Fitting a helical minibinder to a DUF4352 domain

A surface that mixes aromatic rings, charged side chains and exposed backbone poses a chemical problem. A binder gains by covering the rings, but any polar group it buries along the way loses contact with water and needs a new hydrogen-bonding partner. Our target, a DUF4352 domain-containing protein from Hyphomicrobiales, offers such a surface, built from strands and loops.

The target sequence is MRSPEPSGFPSKRLSFTPGMAWRAVLPVLFLTLPAQADPQKVWPTGAYSFSDELGGFRITGVSGIGTKEDPLVIKEELNTATPVTLTIRATKPIEPFGKAGEVANGVMYMRIDVLNNSALPWVEFQFELQEILDQPSVFGDGLSFDQRNKTPDNIWSSNFADFDRRFEPYDQLLFKNGKVDPLKTATFDFLITDYTPRWTFYIVQDPRIPTG

The starting binder, 72 residues long, is GMTLEELLARAHELRVAMQDLSVEAQDRDNNPPPGLTPEEIEEANAAALAELQELLAEWQEVREQIREARAQ

Predicted structure:
């Protein structure tokens, strides 16, 4: 169950939007259970929390408040070369132009620090925004990578020389012309804005391997 | 009315304008220009929020028109 919470943008909602005990259960047929009542680990920082609850990767640390000078830093290990989804939740009221760290203001400078803990090199890396899980963010949903006309100084990677951004039909950011070998790390910097916020949204992290 | 291509271009302009406002407001809060009082900063942020609300309203209207145009 999720409690609905309102958006912070006044023309849409001054407030709205964006939930049981969960438990490992009973098992007549199984003699071992996962540790009971271990809650899904959440990683709070600033006005947000981050989770690896959808699996395929592991968060190892978070920090920052989401400003350009103090970005939201999420440290991760990806164990495969298949897409994995980061869950992001607002943990404080949603309020545009509010103070970073005190409210979810819809302006999120982010850094993803990722270890390639798979057996394959990554030769590209794509991020895709989703307001609704497993549905790519469409142009009109308010959640977007930075689309400003000039090449923004907030999009960068330690291992990839170039990037492409798309907002139509889907919000995607593709890093290219580079490589992350097994057991190496990469940093990805970008900005996300959200003018129709829900309390939860997602980033799909999609490493690409050599084809051939 | 506007064509789908014109609607998509307008929606992009609105998104860029909203992002410019948001980045400028955060920068103003984190790096206040010298010579502005806290009251002047608050006034600038209130004006930016009002402009954002107008852009959002137009953007929602354009979004609905895009949806209608794609349904044809």
């Amino acid at each position: 169950m999720r409690s609905p919470e309102p958006s912070g943008f006044p023309s849409k909602r001054l407030s709205f939007t964006p939930g049981m005990a969960w438990r490992a259960v009973l098992p007549v047929l199984f003699l071992t259970l996962p540790a009971q009542a271990d809650p899904q680990k959440v990683w709070p920082t600033g006005a947000y929390s981050f989770s690896d609850e959808l699996g395929g990767f592991r968060i190892t640390g978070v920090s920052g408040i989401g400003t350009k000078e103090d970005p939201l830093v999420i440290k991760e290990e990806l164990n495969t070369a298949t897409p994995v989804t980061l869950t992001i939740r607002a943990t404080k009221p949603i309020e545009p132009f509010g103070k970073a760290g005190e409210v979810a203001n819809g302006v999120m400078y982010m850094r993803i620090d990722v270890l390639n803990n798979s057996a394959l090199p990554w030769v590209e890396f794509q991020f895709e925004l989703q307001e609704i899980l497993d549905q790519p963010s469409v142009f009109g949903d308010g959640l977007s990578f930075d689309q400003r006309n000039k090449t923004p100084d907030n999009i960068w990677s330690s291992n990839f020389a170039d990037f492409d951004r798309r907002f139509e039909p889907y919000d995607q950011l593709l890093f290219k012309n580079g490589k992350v070998d097994p057991l190496k790390t990469a940093t990805f910097d970008f900005l996300i804005t959200d003018y129709t916020p829900r309390w939860t949204f997602y980033i799909v992290q999609d490493p690409r391997i050599p084809t051939g | 009315g506007m064509t789908l291509e014109e609607l998509l271009a307008r929606a992009h302009e609105l998104r860029v304008a909203m992002q410019d406002l948001s980045v400028e407001a955060q920068d103003r809060d984190n790096n206040p220009p010298p010579g502005l009082t806290p009251e002047e900063i608050e006034e600038a942020n209130a004006a930016a929020l009002a402009e954002l609300q107008e852009l959002l309203a137009e953007w929602q209207e354009v979004r609905e028109q895009i949806r209608e145009a794609r349904a044809q």

All structures and effects described here are predictions from a structural model, plausible but untested by experiment.

The binder uses two helices. Helix 1 runs past target Gln147, Arg148 and Tyr195 toward target Val107 and Thr67. Helix 2 covers target Phe97, Tyr195 and the loop around Gly140. Each mutant is compared with the baseline, the best design so far, which at first is the starting binder.

The predicted effect of Leu8Ile/Leu52Phe on binding is neutral. In helix 1, position 8 only grazes target Phe139 and Glu168 with either side chain. In helix 2, the new phenylalanine lies against target Phe97 and Tyr195, as the leucine does. Elsewhere, hydrogen bonds from binder Met18 and Ser22 to target Tyr195 disappear, as does one from binder Gln19 to the backbone of target Gln147. The baseline stays.

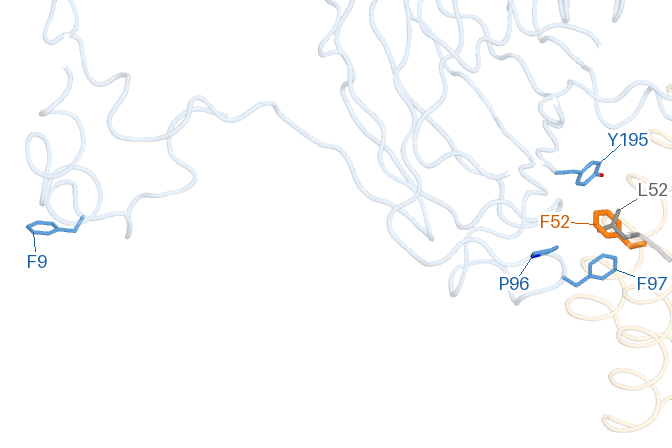
Leu52Phe beside target Pro96, Phe97 and Tyr195, with the old side chain in gray, the new one in orange and target residues in blue. These views use one predicted model apiece and draw its polar contacts as dashes; only those that persist from model to model count as bonds in the text.

Mutant Arg15Leu/Gln19Ile/Ser22Gly/Leu52Lys is predicted to be affinity-lowering, though with some doubt. In the baseline, binder Arg15 hydrogen-bonds to target Ser144 and the Phe139 backbone, Gln19 to target Thr193 and the backbone of Phe145 and Gln147, and Ser22 to target Tyr195. Leucine, isoleucine and glycine have no side-chain donors or acceptors, and these bonds vanish. Binder Lys52 adds a bond to the backbone of target Tyr195, but brings a charge next to aromatic rings. The lost polar contacts may outweigh that gain, and the mutant is set aside.

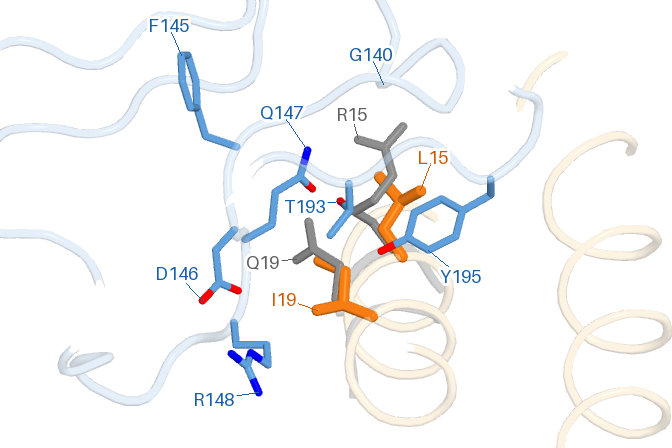
Gln19Ile and Arg15Leu near target Gly140, Phe145, Gln147, Arg148, Thr193 and Tyr195.

If Val23Thr/Leu52Ile is engineered into the binder, the target is expected to find it a looser partner. Binder Val23 rests against target Arg148, whereas the more polar threonine contacts target Tyr109 instead. Binder Ile52 still touches target Phe97 but no longer Tyr195, perhaps because a side chain that branches near the backbone reaches less far. Either change could be responsible, and neither is kept.

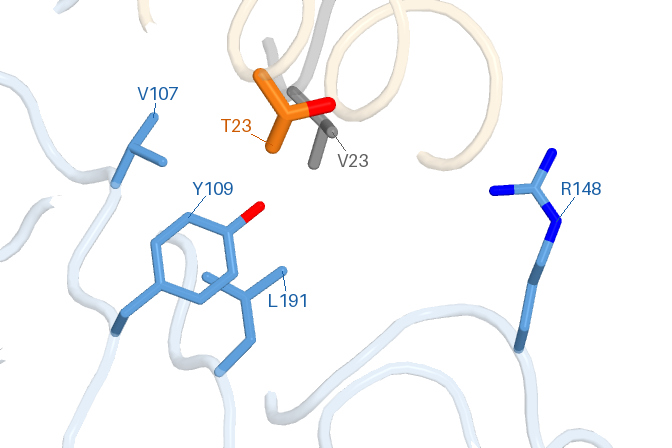
Val23Thr among target Val107, Tyr109, Arg148 and Leu191.

Introduced into the binder, Met18Phe/Arg70Asp is a neutral change for modelled binding. Binder Phe18 lies against target Tyr195 as the methionine does, without its backbone hydrogen bond. In helix 2, Asp70 gives up the arginine's salt bridge to target Glu168 and finds no lasting partner. That bridge may be worth little, or new contacts may offset it, since binder His12 now bonds to target Gln147 and binder Leu21 meets target Phe97. The baseline is unchanged.

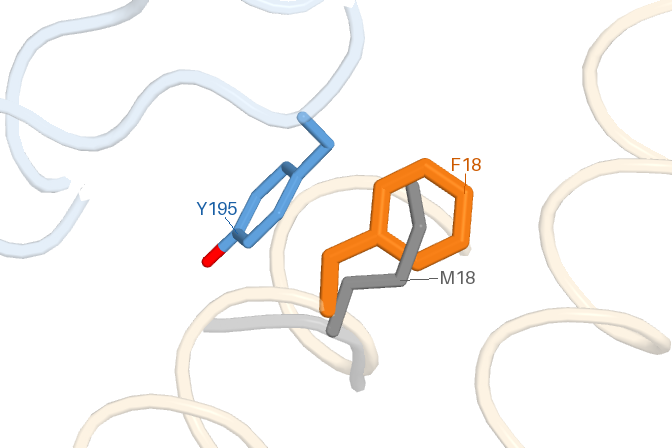
Met18Phe next to target Tyr195.

The computed effect of Leu52Phe/Arg63Lys on binding is an improvement. Binder Phe52 again touches target Phe97 and Tyr195, offering them a broader, flatter face than leucine. Further along helix 2, Lys63 preserves the arginine's hydrogen bond to the backbone of target Gly140 and adds contact with target Phe139. The gain comes even though binder Met18 and Ser22 lose their bonds to target Tyr195. Since Leu52Phe is neutral when paired with Leu8Ile, we cannot credit the ring alone. Both mutations enter the baseline.

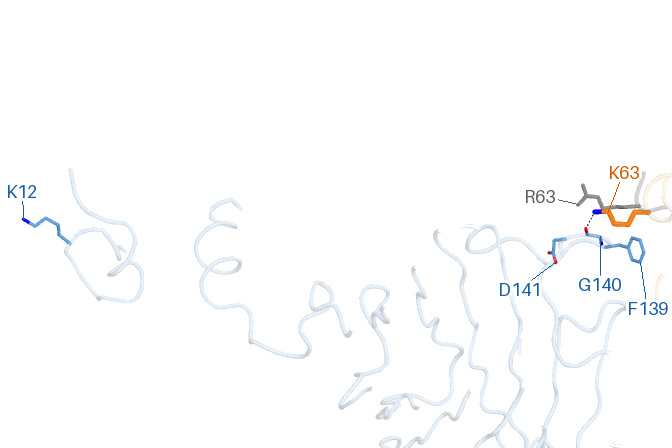
Arg63Lys beside target Phe139, Gly140 and Asp141.

Mutant Gln26His/Leu49Lys is classed as affinity-enhancing in the prediction. Late in helix 1, Gln26 touches target Thr67 and Val107 and bonds to the Val107 backbone. Histidine keeps the packing, extends it to target Tyr109, and bonds instead to target Asn105 and the Gly66 backbone. A small ring that can both donate and accept seems suited to this partly polar spot. In helix 2, Lys49 retains the leucine's contact with target Phe97 while its charged tip pairs with target Glu95. Binder Asp27 also ceases to sit close to the like charge of target Glu69. Both mutations are carried forward.

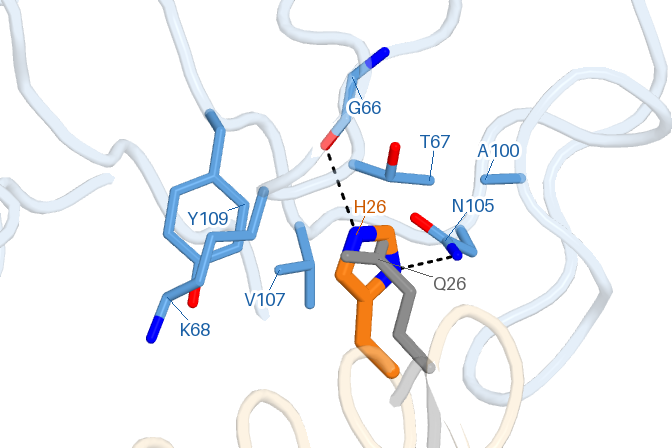
Gln26His among target Gly66, Thr67, Asn105, Val107 and Tyr109.

With Gln19Trp/Asn30Phe engineered in, the target is predicted to find the binder a far looser partner. Binder Trp19 keeps a hydrogen bond to target Thr193 and reaches Leu191, but loses the glutamine's bonds to the backbone of target Phe145 and Gln147. Nearby, binder His12 and Val16 lose contacts with target Gln147, suggesting that the bulky ring disturbs the helix's fit. At the end of helix 1, Phe30 extends the asparagine's contact with target Thr67 to Ile65 and Ala100. The added nonpolar surface apparently does not compensate, and the baseline stands.

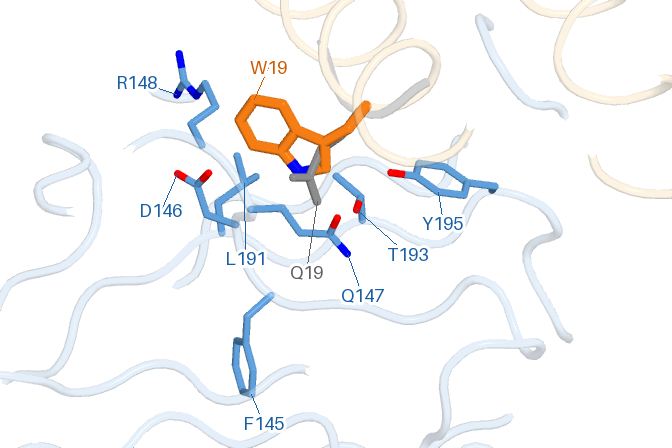
Gln19Trp among target Phe145, Gln147, Arg148, Leu191, Thr193 and Tyr195.

Introduced into the baseline, Ala48Tyr/Phe52Leu is a large setback for predicted binding. Binder Ala48 only brushes target Phe97, while tyrosine lies against it and bonds to the backbone of target Pro96. However, binder Leu52 now touches only target Phe97, and both it and binder Arg15 lose contact with target Tyr195. Binder Met18 and Ser22 regain their bonds to that tyrosine, seemingly a poor exchange. Neither mutation is retained.

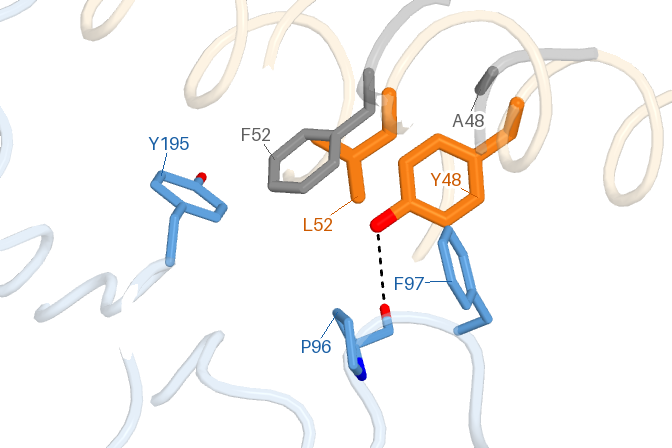
Phe52Leu and Ala48Tyr beside target Pro96, Phe97 and Tyr195.

The effect of His26Gln/Lys63Arg on modelled binding is a reduction. Both mutations restore starting residues. Binder Gln26 returns to the backbone of target Val107 and gives up target Gly66, Asn105 and Tyr109, while binder Asp27 again approaches target Glu69. Binder Arg63 makes the same contacts as the lysine, which points to position 26 as the likelier cause without isolating it. We keep the baseline.

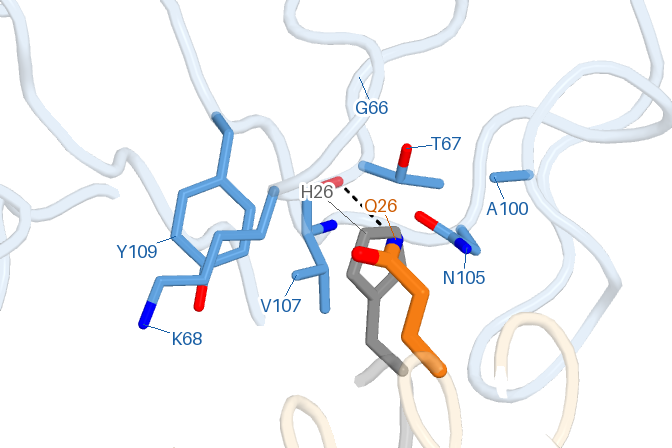
His26Gln among target Gly66, Thr67, Ala100, Asn105, Val107 and Tyr109.

Mutant Met18Trp/His26Tyr is computed to be strongly affinity-lowering. Binder Trp18 touches target Tyr195 as the methionine does, but neighboring binder Arg15 loses its hold on that residue. Binder Tyr26 preserves the histidine's packing, yet trades the bonds to target Gly66 and Asn105 for one to the Thr67 backbone. An aromatic ring alone may therefore be insufficient here, since tyrosine places its polar group much farther out. The mutant is dropped.

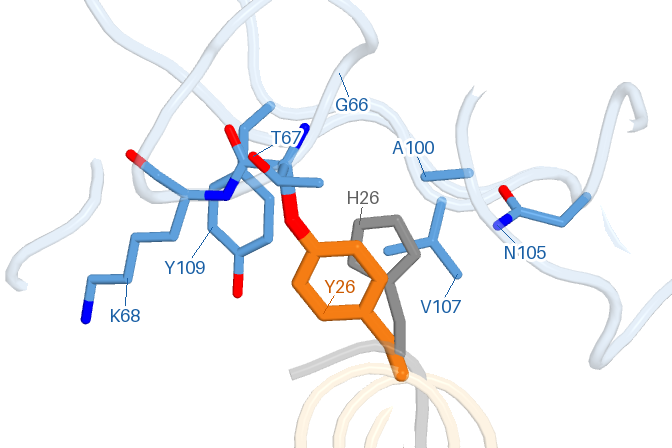
His26Tyr among target Gly66, Thr67, Ala100, Asn105, Val107 and Tyr109.

If Gln19His/Ile66Phe is built into the binder, the target is expected to find it a much looser partner. Binder His19 bonds to target Asp146 but abandons target Thr193 and the backbone bonds to Phe145 and Gln147. As with tryptophan at this position, binder His12 and Val16 also lose contacts with target Gln147. In helix 2, position 66 touches target Phe139 with either side chain. We infer that position 19 needs the reach and geometry of the glutamine amide, beyond mere polarity. The baseline holds.

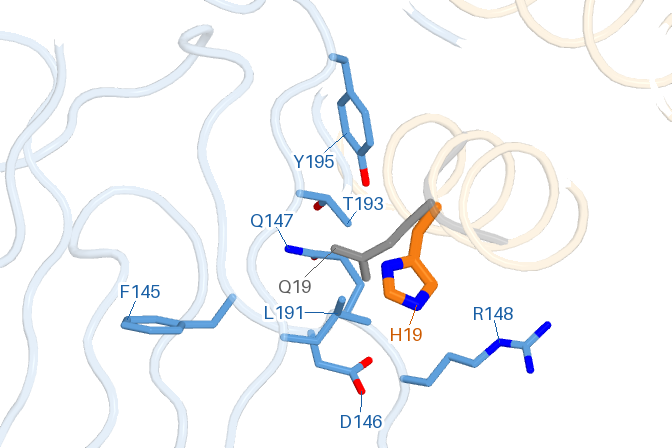
Gln19His among target Phe145, Asp146, Gln147, Arg148 and Thr193.

Introduced into the baseline, Asp27Thr/Phe52Leu is a severe setback for predicted binding. Binder Asp27 packs against target Tyr109 and hydrogen-bonds to it, whereas threonine makes no lasting contact. Binder Leu52 again misses target Tyr195, and binder His26 loses its bond to target Gly66. Two large losses now share Phe52Leu, suggesting that this baseline relies on the ring, although leucine does reach both target aromatics in the starting design. These mutations are discarded.

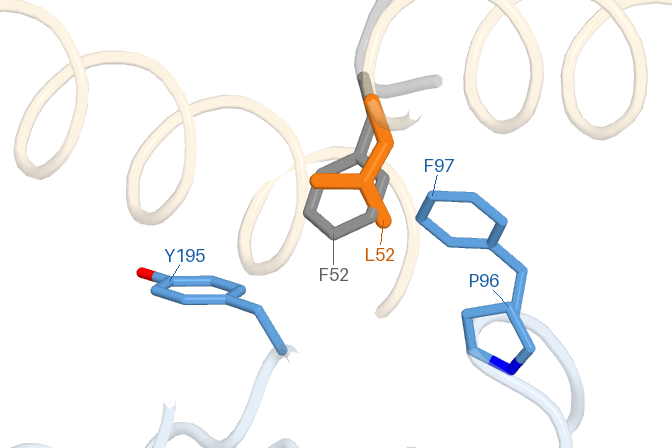
Phe52Leu beside target Pro96, Phe97 and Tyr195.

The expected effect of Asn30Tyr/Ile66Lys on binding is neutral. Binder Tyr30 spreads from target Thr67 to Ile65 and Ala100, bonding to the backbone of the latter. Binder Lys66 touches target Phe139 as isoleucine does, presumably through its methylene groups. Meanwhile binder Arg15 loses a salt bridge to target Asp171, so gains and losses may cancel, and the baseline remains. Tolerance of a ring at position 30 also casts suspicion on the tryptophan in Gln19Trp/Asn30Phe.

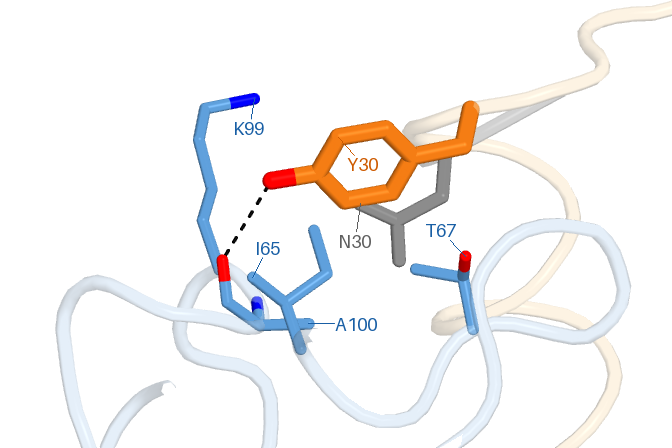
Asn30Tyr near target Ile65, Thr67, Lys99 and Ala100.

Mutant His26Asn/Lys63Val is predicted to be affinity-lowering. Binder Asn26 keeps the bond to target Asn105 and the contact with Val107, but loses target Gly66, Thr67 and Tyr109. Binder Val63 still touches target Phe139 and Gly140, but has no side-chain donor for the Gly140 backbone. Each smaller residue does only part of its predecessor's job, which plausibly explains the decline. Neither is adopted.

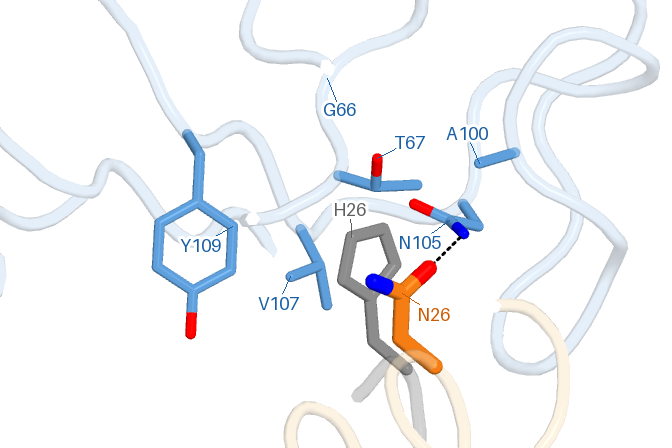
His26Asn among target Gly66, Thr67, Asn105, Val107 and Tyr109.

If Ser22Met/Asn30Ser/Glu42Asp/Asn45Asp is engineered into the binder, the target is predicted to find it a tighter partner. In the baseline, binder Ser22 only skims target Phe97, Val107 and Tyr195. The long, flexible methionine packs against all of them, and against target Gly106 and Asp194, apparently filling unused space. Binder Ser30 keeps the contact with target Thr67 and adds a hydrogen bond to Glu69. In helix 2, Asp42 and Asp45 just graze target Lys99 and Phe97, respectively, where the old residues also contribute little contact. Met22 is the most plausible contributor, but is not tested alone. All four mutations are kept.

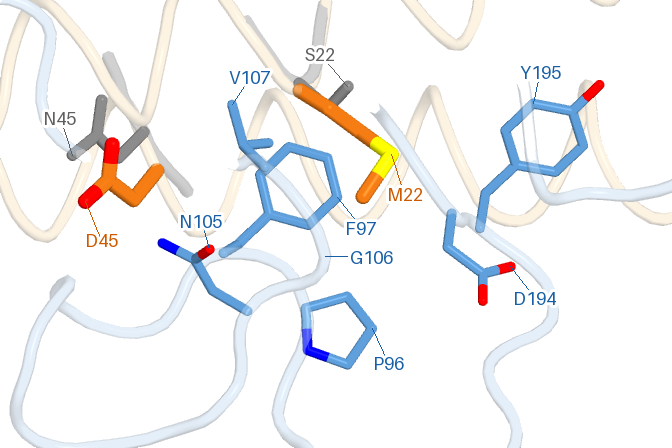
Ser22Met and Asn45Asp near target Phe97, Gly106, Val107, Asp194 and Tyr195.

This mutant is the best design overall, carrying Ser22Met/Gln26His/Asn30Ser/Glu42Asp/Asn45Asp/Leu49Lys/Leu52Phe/Arg63Lys. Its predicted binding is far better than that of the starting binder, and its interface is modelled with confidence.

Its sequence is GMTLEELLARAHELRVAMQDLMVEAHDRDSNPPPGLTPEEIDEADAAAKAEFQELLAEWQEVKEQIREARAQ

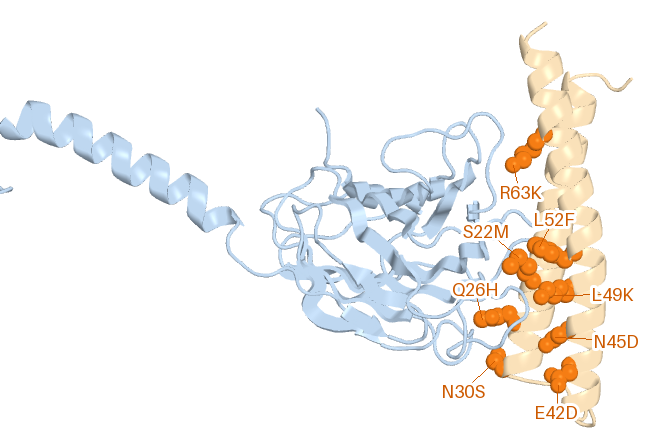
The final complex, with the target in pale blue, the binder in pale orange and side chains that differ from the start as orange spheres.

For this target, the predictions favor a nonpolar center with precisely placed polar groups around it. Target Phe97 and Tyr195 are best covered by phenylalanine at binder position 52 and methionine at 22. Binder position 19 favors glutamine, whose amide bonds to target Thr193 and the backbone of Phe145 and Gln147. Position 26 favors histidine, which combines packing with bonds to target Gly66 and Asn105. Support comes from binder Val23 against target Arg148, Asp27 at target Tyr109, Lys49 paired with target Glu95, and Lys63 beside target Phe139. Binder positions 8, 30, 66 and 70 appear more forgiving.

Bearing in mind that every mutation is tested alongside others, the predictions argue against replacing binder Gln19 with a ring or a hydrocarbon, exchanging His26 for glutamine, asparagine or tyrosine, and shrinking Phe52. They do not reward bulk for its own sake, particularly where it costs the target's backbone a hydrogen-bonding partner.